The target was the toxin-antitoxin system HicB family antitoxin from Moraxella, or possibly one domain of it.

Target sequence: MGTVTLQVSNEKHERLNLIANERGLSVAHLIDETMSNMLAEYEARKRFENRAKQGDIKRAMELLDRAL

Starting minibinder sequence: GEPPEATPPELAALLRRLARWREALGYVVRAYEAGEPPPLRDLDKADHAVDLVEVQATADIRGRIPTLTPEQRRVVEGVDAWVEEVERR

The predicted pose of the binder on its target:
């Protein structure tokens, strides 16, 4: 378990509270969900890029073009 | 050799799946060529489409759908359901 501490302007904190309240979340849960989405996106991008480097994307497109 | 004949509904369903996989892959490829990868949902669809094409490539799908083993058919059908699940997200 790690702790991340953020200091944000009062204006930004208020805007985060409004969003969190609309979603039924605490600000902490809102930020955690956002960070989880960011990490997942980064990892998916790296996975796709690695598969592209291995020729997997090109081969898949070639196979699909033959089938269609 | 003459390819085995698939029923029209089976072939039509397969072609729709392949077209969706090509669209998912094509969209992501074009986004990368434009210098910006797409959102996570689209990356996930494309990544899984690569996996699904690899499964299909082991079973000559245009001419041999009726000749798939029960195991291969179960994989193809299960993967297709999974792709639809991902597309709903």
């Amino acid at each position: 378990m790690g702790t991340v501490t953020l200091q944000v302007s009062n204006e930004k904190h208020e805007r985060l509270n409004l969003i969190a309240n609309e979603r039924g979340l605490s600000v902490a849960h809102l930020i955690d969900e956002t960070m989880s989405n960011m990490l997942a996106e980064y990892e998916a991008r790296k996975r796709f890029e690695n598969r592209a480097k291995q020729g997997d994307i090109k081969r898949a497109m070639e196979l699909l073009d033959r089938a269609l | 050799g003459e390819p085995p004949e698939a029923t029209p509904p089976e072939l039509a369903a397969l072609l729709r799946r392949l077209a969706r996989w090509r669209e998912a892959l094509g969209y992501v490829v074009r986004a990368y060529e434009a210098g910006e990868p797409p959102p996570l949902r689209d990356l996930d669809k494309a990544d899984h489409a690569v996996d699904l094409v690899e499964v299909q490539a082991t079973a000559d799908i245009r001419g041999r759908i009726p000749t798939l083993t029960p195991e291969q058919r179960r994989v193809v059908e299960g993967v297709d359901a999974w792709v639809e699940e991902v597309e709903r997200r």

All structures and effects on binding described here were predicted computationally, not measured in a laboratory.

## Variant 1: Pro38Asp and Asp44Glu

In the starting binder, the first incumbent, loop residue Pro38 had no steady contact with the target, while Asp44 in helix 2 formed a salt bridge with target Arg47. Together, Pro38Asp and Asp44Glu were predicted to be strongly deleterious. The binder could no longer be placed confidently on the target. Removing proline may have loosened the loop, or the longer glutamate may have fitted the salt bridge poorly, but their effects could not be separated.

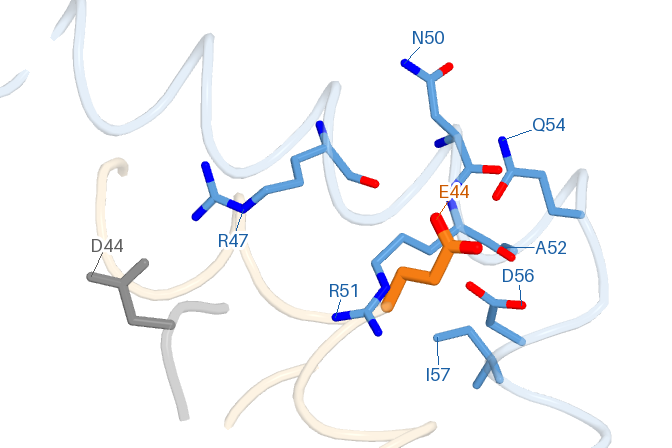
Asp44Glu laid onto the incumbent's pose near target Arg47 and Arg51, with the old side chain gray, the new one orange and target residues blue. Here and below, any dashes link polar atoms that lie close in one sampled model; some don't hold up in repeat predictions, and the text doesn't count them.

## Variant 2: Leu25Phe

Leu25Phe enlarged a residue in binder helix 1 that rested against target Met61. It was predicted to impair binding, and no reliable bound arrangement emerged. Both side chains are hydrophobic, so the likely difficulty was shape: a rigid ring may not fit where a branched leucine did.

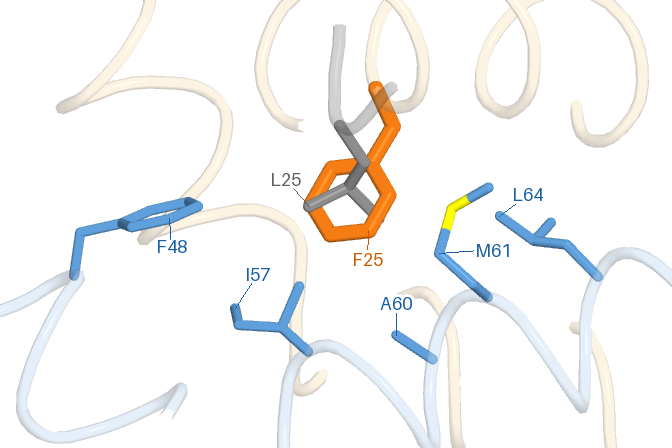
Leu25Phe beside target Ile57, Met61 and Leu64.

## Variant 3: Val28Leu

Binder Val28, also in helix 1, touched target Phe48. The predicted effect of Val28Leu was neutral, and the incumbent stayed. Leucine met the same ring, while binder Arg22 lost contact with target Leu68. The position apparently accepted either aliphatic side chain without profiting from the extra carbon.

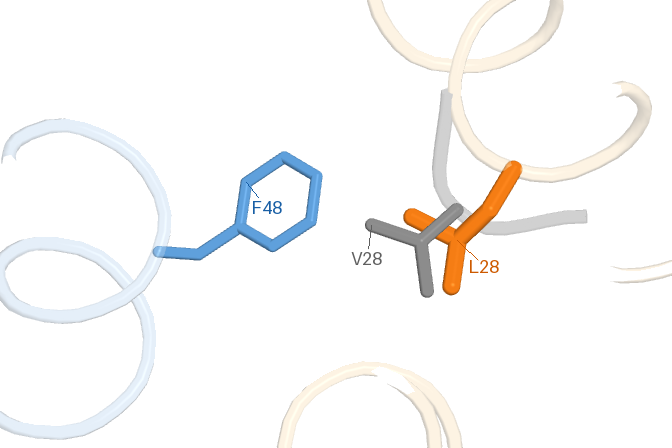
Val28Leu next to target Phe48.

## Variant 4: Arg22Leu

Arg22 in binder helix 1 lay along target Met61, Leu64 and Leu68 and formed a salt bridge with target Asp65. Arg22Leu was predicted to be deleterious, leaving the binder's placement uncertain. Arginine probably suited this site because its long hydrocarbon stem could cover nonpolar residues while its charged tip reached the aspartate. Leucine offered neither the reach nor the charge.

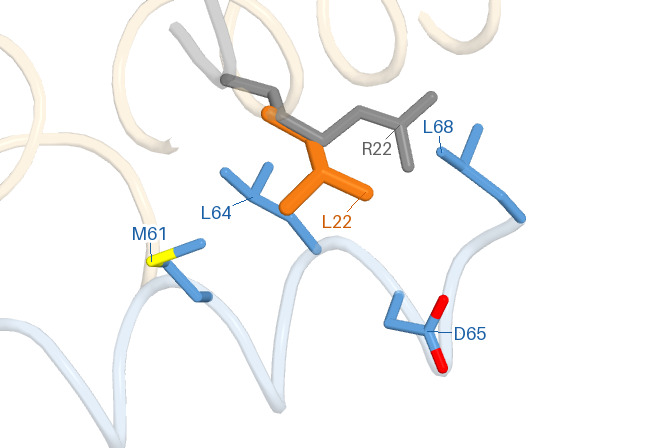
Arg22Leu with target Met61, Leu64, Asp65 and Leu68.

## Variant 5: Asp51Arg

Asp51Arg reversed the charge of a residue in binder helix 2 that formed a salt bridge with target Arg51. Binding was predicted to be essentially unchanged, and the replacement was not kept. The new arginine lay against target Arg51 despite their like charges. Binder Asp47 lost its backbone hydrogen bond with that residue, and binder Glu54 its salt bridge with target Arg59. These polar contacts may have contributed little, perhaps because water competed for them.

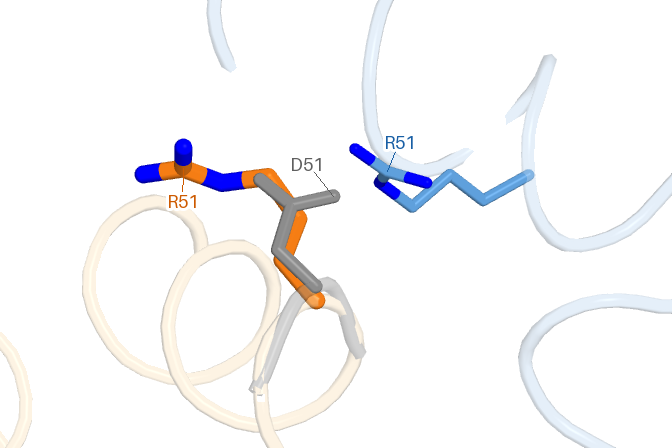
The binder's Asp51Arg beside the target's Arg51.

## Variant 6: Asp51Gln

Asp51Gln put an uncharged amide in place of the same partner of target Arg51. This too was predicted to be neutral, so the incumbent remained. Glutamine only grazed the arginine, and binder Asp47 again lost its backbone hydrogen bond, while binder Val50 and Ile61 gained contacts with target Ile57 and Ala67, respectively. With negative, positive and uncharged residues faring alike, the salt bridge at binder position 51 appeared dispensable.

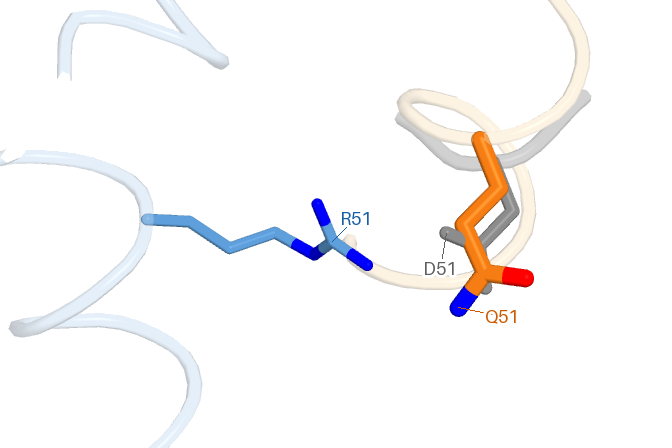
Asp51Gln near target Arg51.

## Variant 7: Leu43Trp and Asp47Leu

In binder helix 2, Leu43 touched target Ala44, Arg45 and Phe48. Binder Asp47 lay against target Arg47, formed salt bridges with it and target Arg51, and made a backbone hydrogen bond with the latter. Combining Leu43Trp with Asp47Leu was predicted to improve binding, and this variant became the incumbent.

Tryptophan kept the old leucine's neighbours, while binder Leu47 settled against target Arg47, Phe48 and Arg51. Binder Val50 lost contact with target Arg51, and binder Glu54 its salt bridge with target Arg59. Broader nonpolar coverage of the target's Phe48 and arginine stems plausibly outweighed the lost charge pairs, although neither replacement could be credited alone.

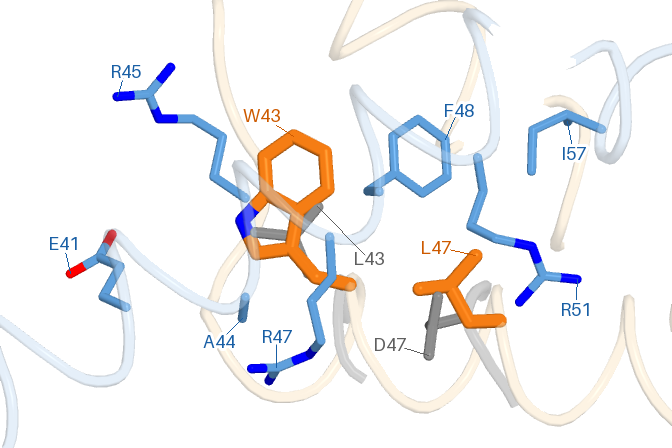
Leu43Trp and Asp47Leu among target Ala44, Arg45, Arg47, Phe48 and Arg51.

## Variant 8: Leu47Pro

Leu47Pro altered the binder's newly installed leucine, which touched target Arg47, Phe48 and Arg51. It was predicted to impair binding severely, and the complex could not be modelled with confidence. Proline lacks the backbone amide hydrogen that a helix relies on, so it probably distorted helix 2 as well as removing leucine's contact surface.

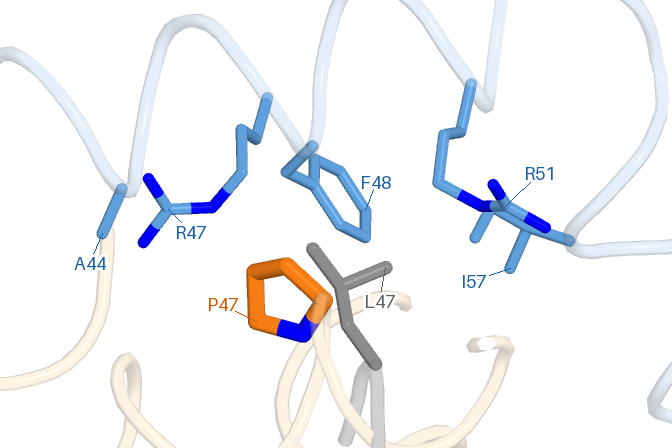
Leu47Pro facing target Arg47, Phe48 and Arg51.

## Variant 9: Leu18Ser and Arg62Leu

Binder Leu18 in helix 1 contacted target Leu64, whereas binder Arg62 in helix 2 had no consistent target partner. Leu18Ser with Arg62Leu was predicted to be highly deleterious. No dependable binding geometry remained. Trading a hydrophobic contact for a small polar serine was the more obvious explanation, but an effect of Arg62Leu on the binder's own fold could not be excluded.

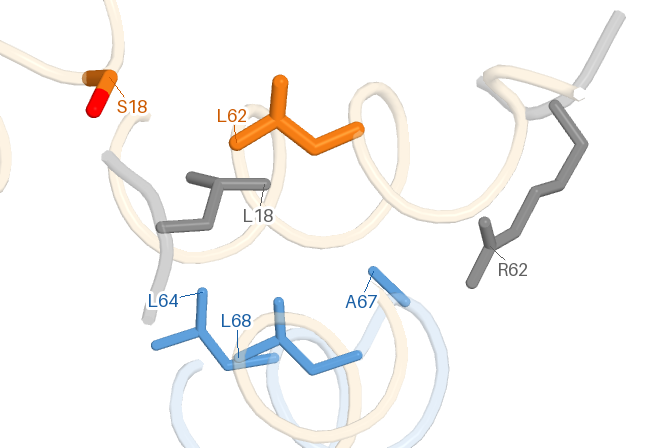
Leu18Ser and Arg62Leu laid onto the incumbent's pose, with target Leu64, Ala67 and Leu68.

## Variant 10: Val28Leu and Val50Phe

Val28Leu, at the contact with target Phe48, was now paired with Val50Phe in binder helix 2, where valine sat against target Asp56, Ile57 and Ala60. The pair was predicted to impair binding greatly, and the binder's position became uncertain. Because Val28Leu alone had appeared neutral, albeit in the starting design, suspicion fell on the phenylalanine, which was probably too large for the valine's space.

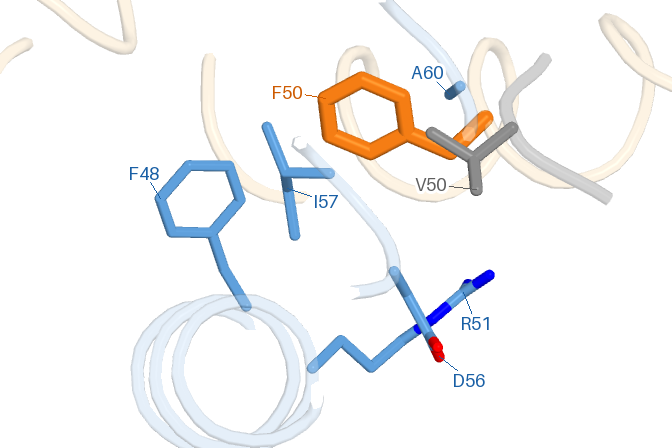
Val50Phe among target Phe48, Arg51, Asp56, Ile57 and Ala60.

## Variant 11: Val50Pro

Val50Pro changed only the binder valine that met target Asp56, Ile57 and Ala60. The prediction was strongly deleterious, with no trustworthy placement on the target. Proline is close to valine in size, so a disturbed backbone in the middle of helix 2 was a likelier cause than crowding.

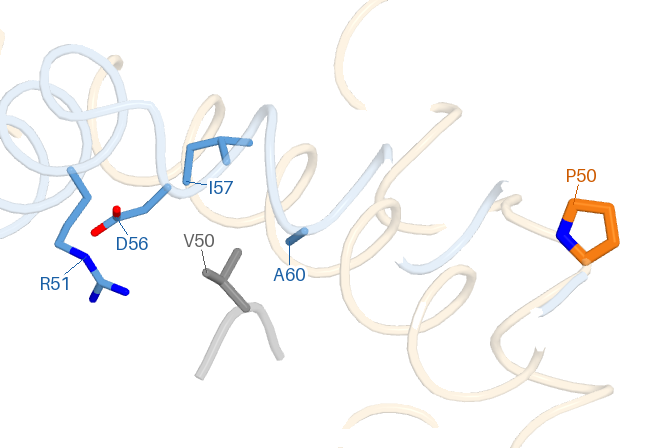
Val50Pro laid onto the incumbent's pose near target Asp56, Ile57 and Ala60.

## Variant 12: Leu40Ala

Near the start of binder helix 2, Leu40 touched target Ala40 and Glu41. Shortening it through Leu40Ala was predicted to be neutral, and the incumbent kept its leucine. Alanine reached only target Glu41, while binder Glu54 regained its salt bridge with target Arg59. Bulk at this edge of the interface seemed to matter little, though the restored bridge might have offset a small loss.

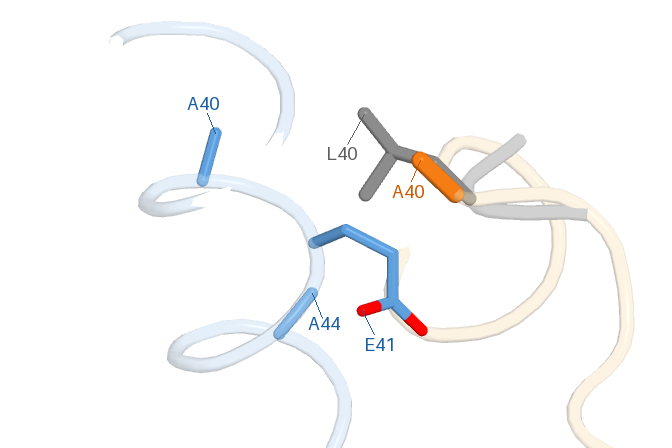
Leu40Ala with target Ala40, Glu41 and Ala44.

## Variant 13: Asp60Ala

Asp60, far along binder helix 2, made no persistent contact with the target. Asp60Ala was predicted to be beneficial and joined Leu43Trp and Asp47Leu in the incumbent.

Alanine itself only brushed target Ala67, but neighbouring binder Ile61 now met target Arg66 and Ala67. Binder Trp43 gained a hydrogen bond to target Glu41, while binder Val53 lost contact with target Leu63. Alanine favors helices more than aspartate does and carries no charge needing hydration, which may have let this part of the helix lie closer to the target.

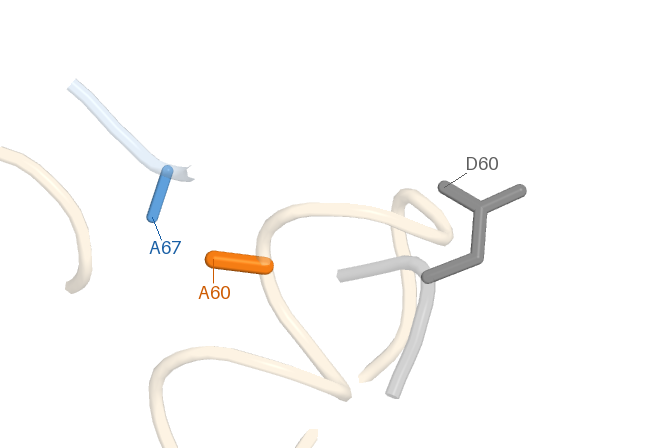
Asp60Ala near target Ala67, with the old binder laid onto the new pose.

## Variant 14: Trp43Lys

Binder Trp43 covered target Ala44, Arg45 and Phe48 and was hydrogen bonded to target Glu41. Trp43Lys was predicted to impair binding sharply. The bound arrangement was too uncertain to assign new contacts. Although lysine could in principle pair with the glutamate, it lacks the broad nonpolar surface of leucine or tryptophan and may have been repelled by the target's nearby arginines.

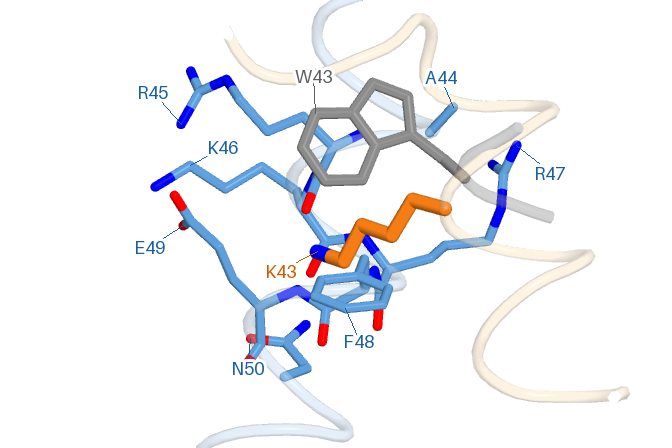
Trp43Lys laid onto the incumbent's pose beside target Ala44, Arg45, Arg47 and Phe48.

## Variant 15: Ala46Leu and Thr58Met

In binder helix 2, Ala46 contacted target Phe48, and Thr58 just reached target Leu63. Ala46Leu and Thr58Met were jointly predicted to be deleterious. Each new residue kept its predecessor's contact, but binder Val28 parted from target Phe48, and binder Val50 from target Ala60. Added bulk may have wedged the surfaces apart, perhaps at the more closely engaged position 46, though neither replacement was tested alone.

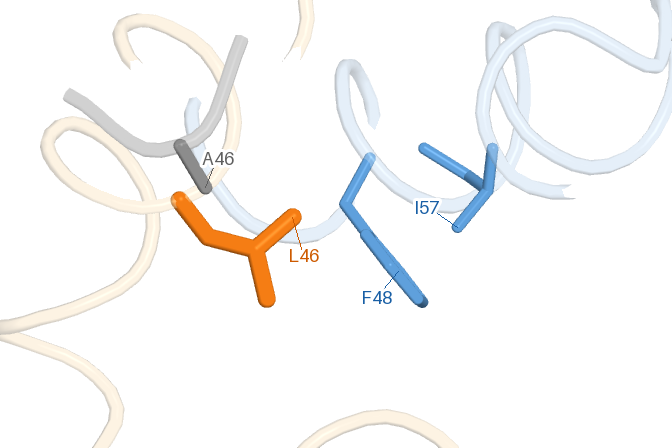
Ala46Leu next to target Phe48 and Ile57.

## Variant 16: Asp44Lys

Asp44Lys reversed the charge on the binder side of the salt bridge with target Arg47. This replacement was predicted to impair binding. Lysine made only glancing contact with target Ala44, and both the bridge and the hydrogen bond from binder Trp43 to target Glu41 disappeared. Unlike the charge pair at binder position 51, this one appeared to matter.

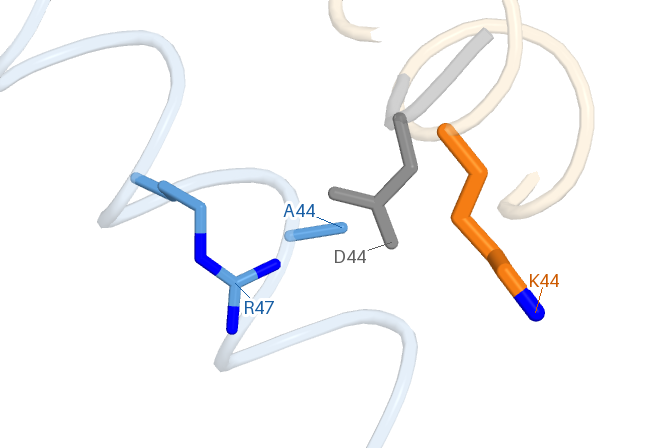
Asp44Lys with target Ala44 and Arg47.

## Variant 17: Asp44Phe

Asp44Phe exchanged the same binder aspartate, the partner of target Arg47, for an aromatic residue. A deleterious effect was again predicted. The ring leaned on target Ala44, but the salt bridge and binder Trp43's hydrogen bond were lost. Since an uncharged residue also fared worse, loss of the aspartate seemed a better explanation for both results than charge repulsion alone.

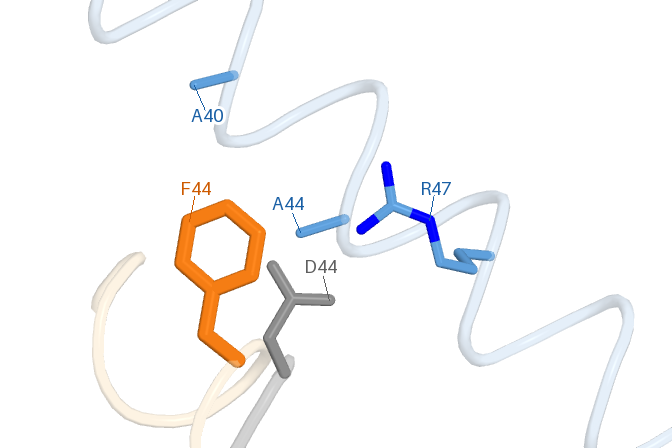
Asp44Phe near target Ala40, Ala44 and Arg47.

## Variant 18: Leu47Trp

Leu47Trp placed a much larger side chain where binder Leu47 met target Arg47, Phe48 and Arg51. It was predicted to be severely deleterious. Of those partners, tryptophan retained only Arg51, and binder Trp43 lost its hydrogen bond to target Glu41. The indole ring probably could not enter the space that leucine filled, suggesting that size mattered here alongside hydrophobicity.

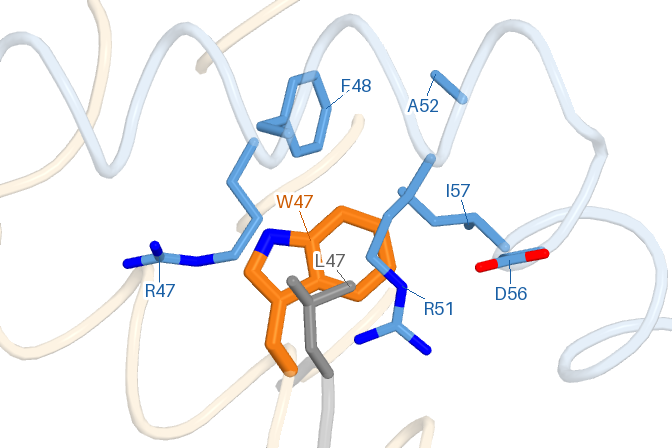
Leu47Trp among target Arg47, Phe48, Arg51 and Ile57.

## Variant 19: Pro38Leu

In the incumbent, binder loop residue Pro38 made marginal contact with target Glu41. Pro38Leu was predicted to improve binding and was carried forward. Leucine touched that glutamate just as lightly, and binder Trp43 lost its hydrogen bond to it, so the contacts did not explain the gain. The result did suggest that this hydrogen bond was not essential.

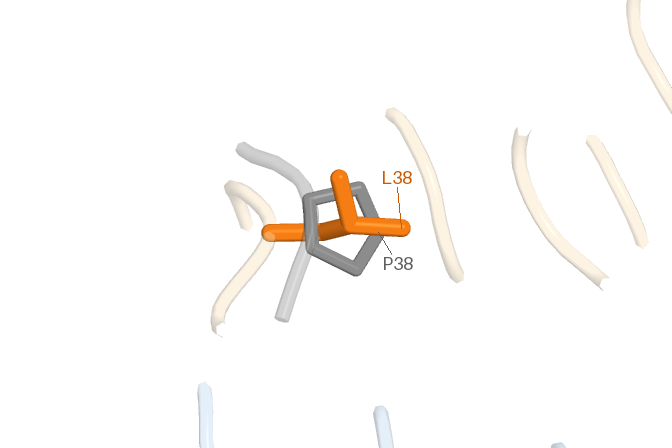
Pro38Leu, with no target residue close enough to be drawn.

## The resulting design

The best design overall carried Pro38Leu, Leu43Trp, Asp47Leu and Asp60Ala. Together they were predicted to improve binding greatly over the start, and the interface was modelled with confidence.

Final sequence: GEPPEATPPELAALLRRLARWREALGYVVRAYEAGEPLPLRDWDKALHAVDLVEVQATAAIRGRIPTLTPEQRRVVEGVDAWVEEVERR

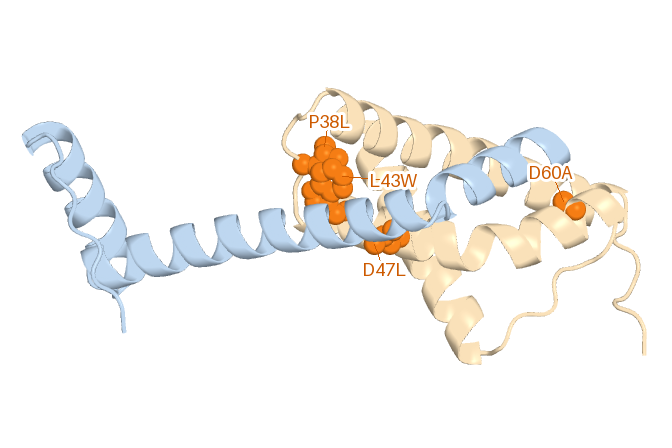
The whole final complex, with the target pale blue, the binder pale orange and side chains that differ from the start as orange spheres.

## What the predictions favored

The predictions favored a well-fitted hydrophobic surface around target Phe48, supplied by binder Val28, Tyr32, Trp43, Ala46 and Leu47. Tryptophan at 43 and leucine at 47 were favored as a pair, and position 28 accepted valine or leucine. Farther along, compact binder Val50 met target Ile57 and Ala60, while binder Leu25 and Leu18 covered target Met61 and Leu64, respectively. At the binder's margins, alanine was preferred to aspartate at 60, and leucine to proline at 38.

Charge appeared useful at particular sites: binder Arg22 opposite target Asp65, and binder Asp44 opposite target Arg47. By contrast, binder position 51 tolerated a change of charge, and position 40 a smaller side chain.

The binder changes that the predictions argued against were proline within helix 2, lysine at 43, loss of Arg22 or Asp44, and aromatic bulk at 25 or 47. Phenylalanine at 50, leucine at 46 and serine at 18 also looked worth avoiding, though that evidence came only from paired replacements.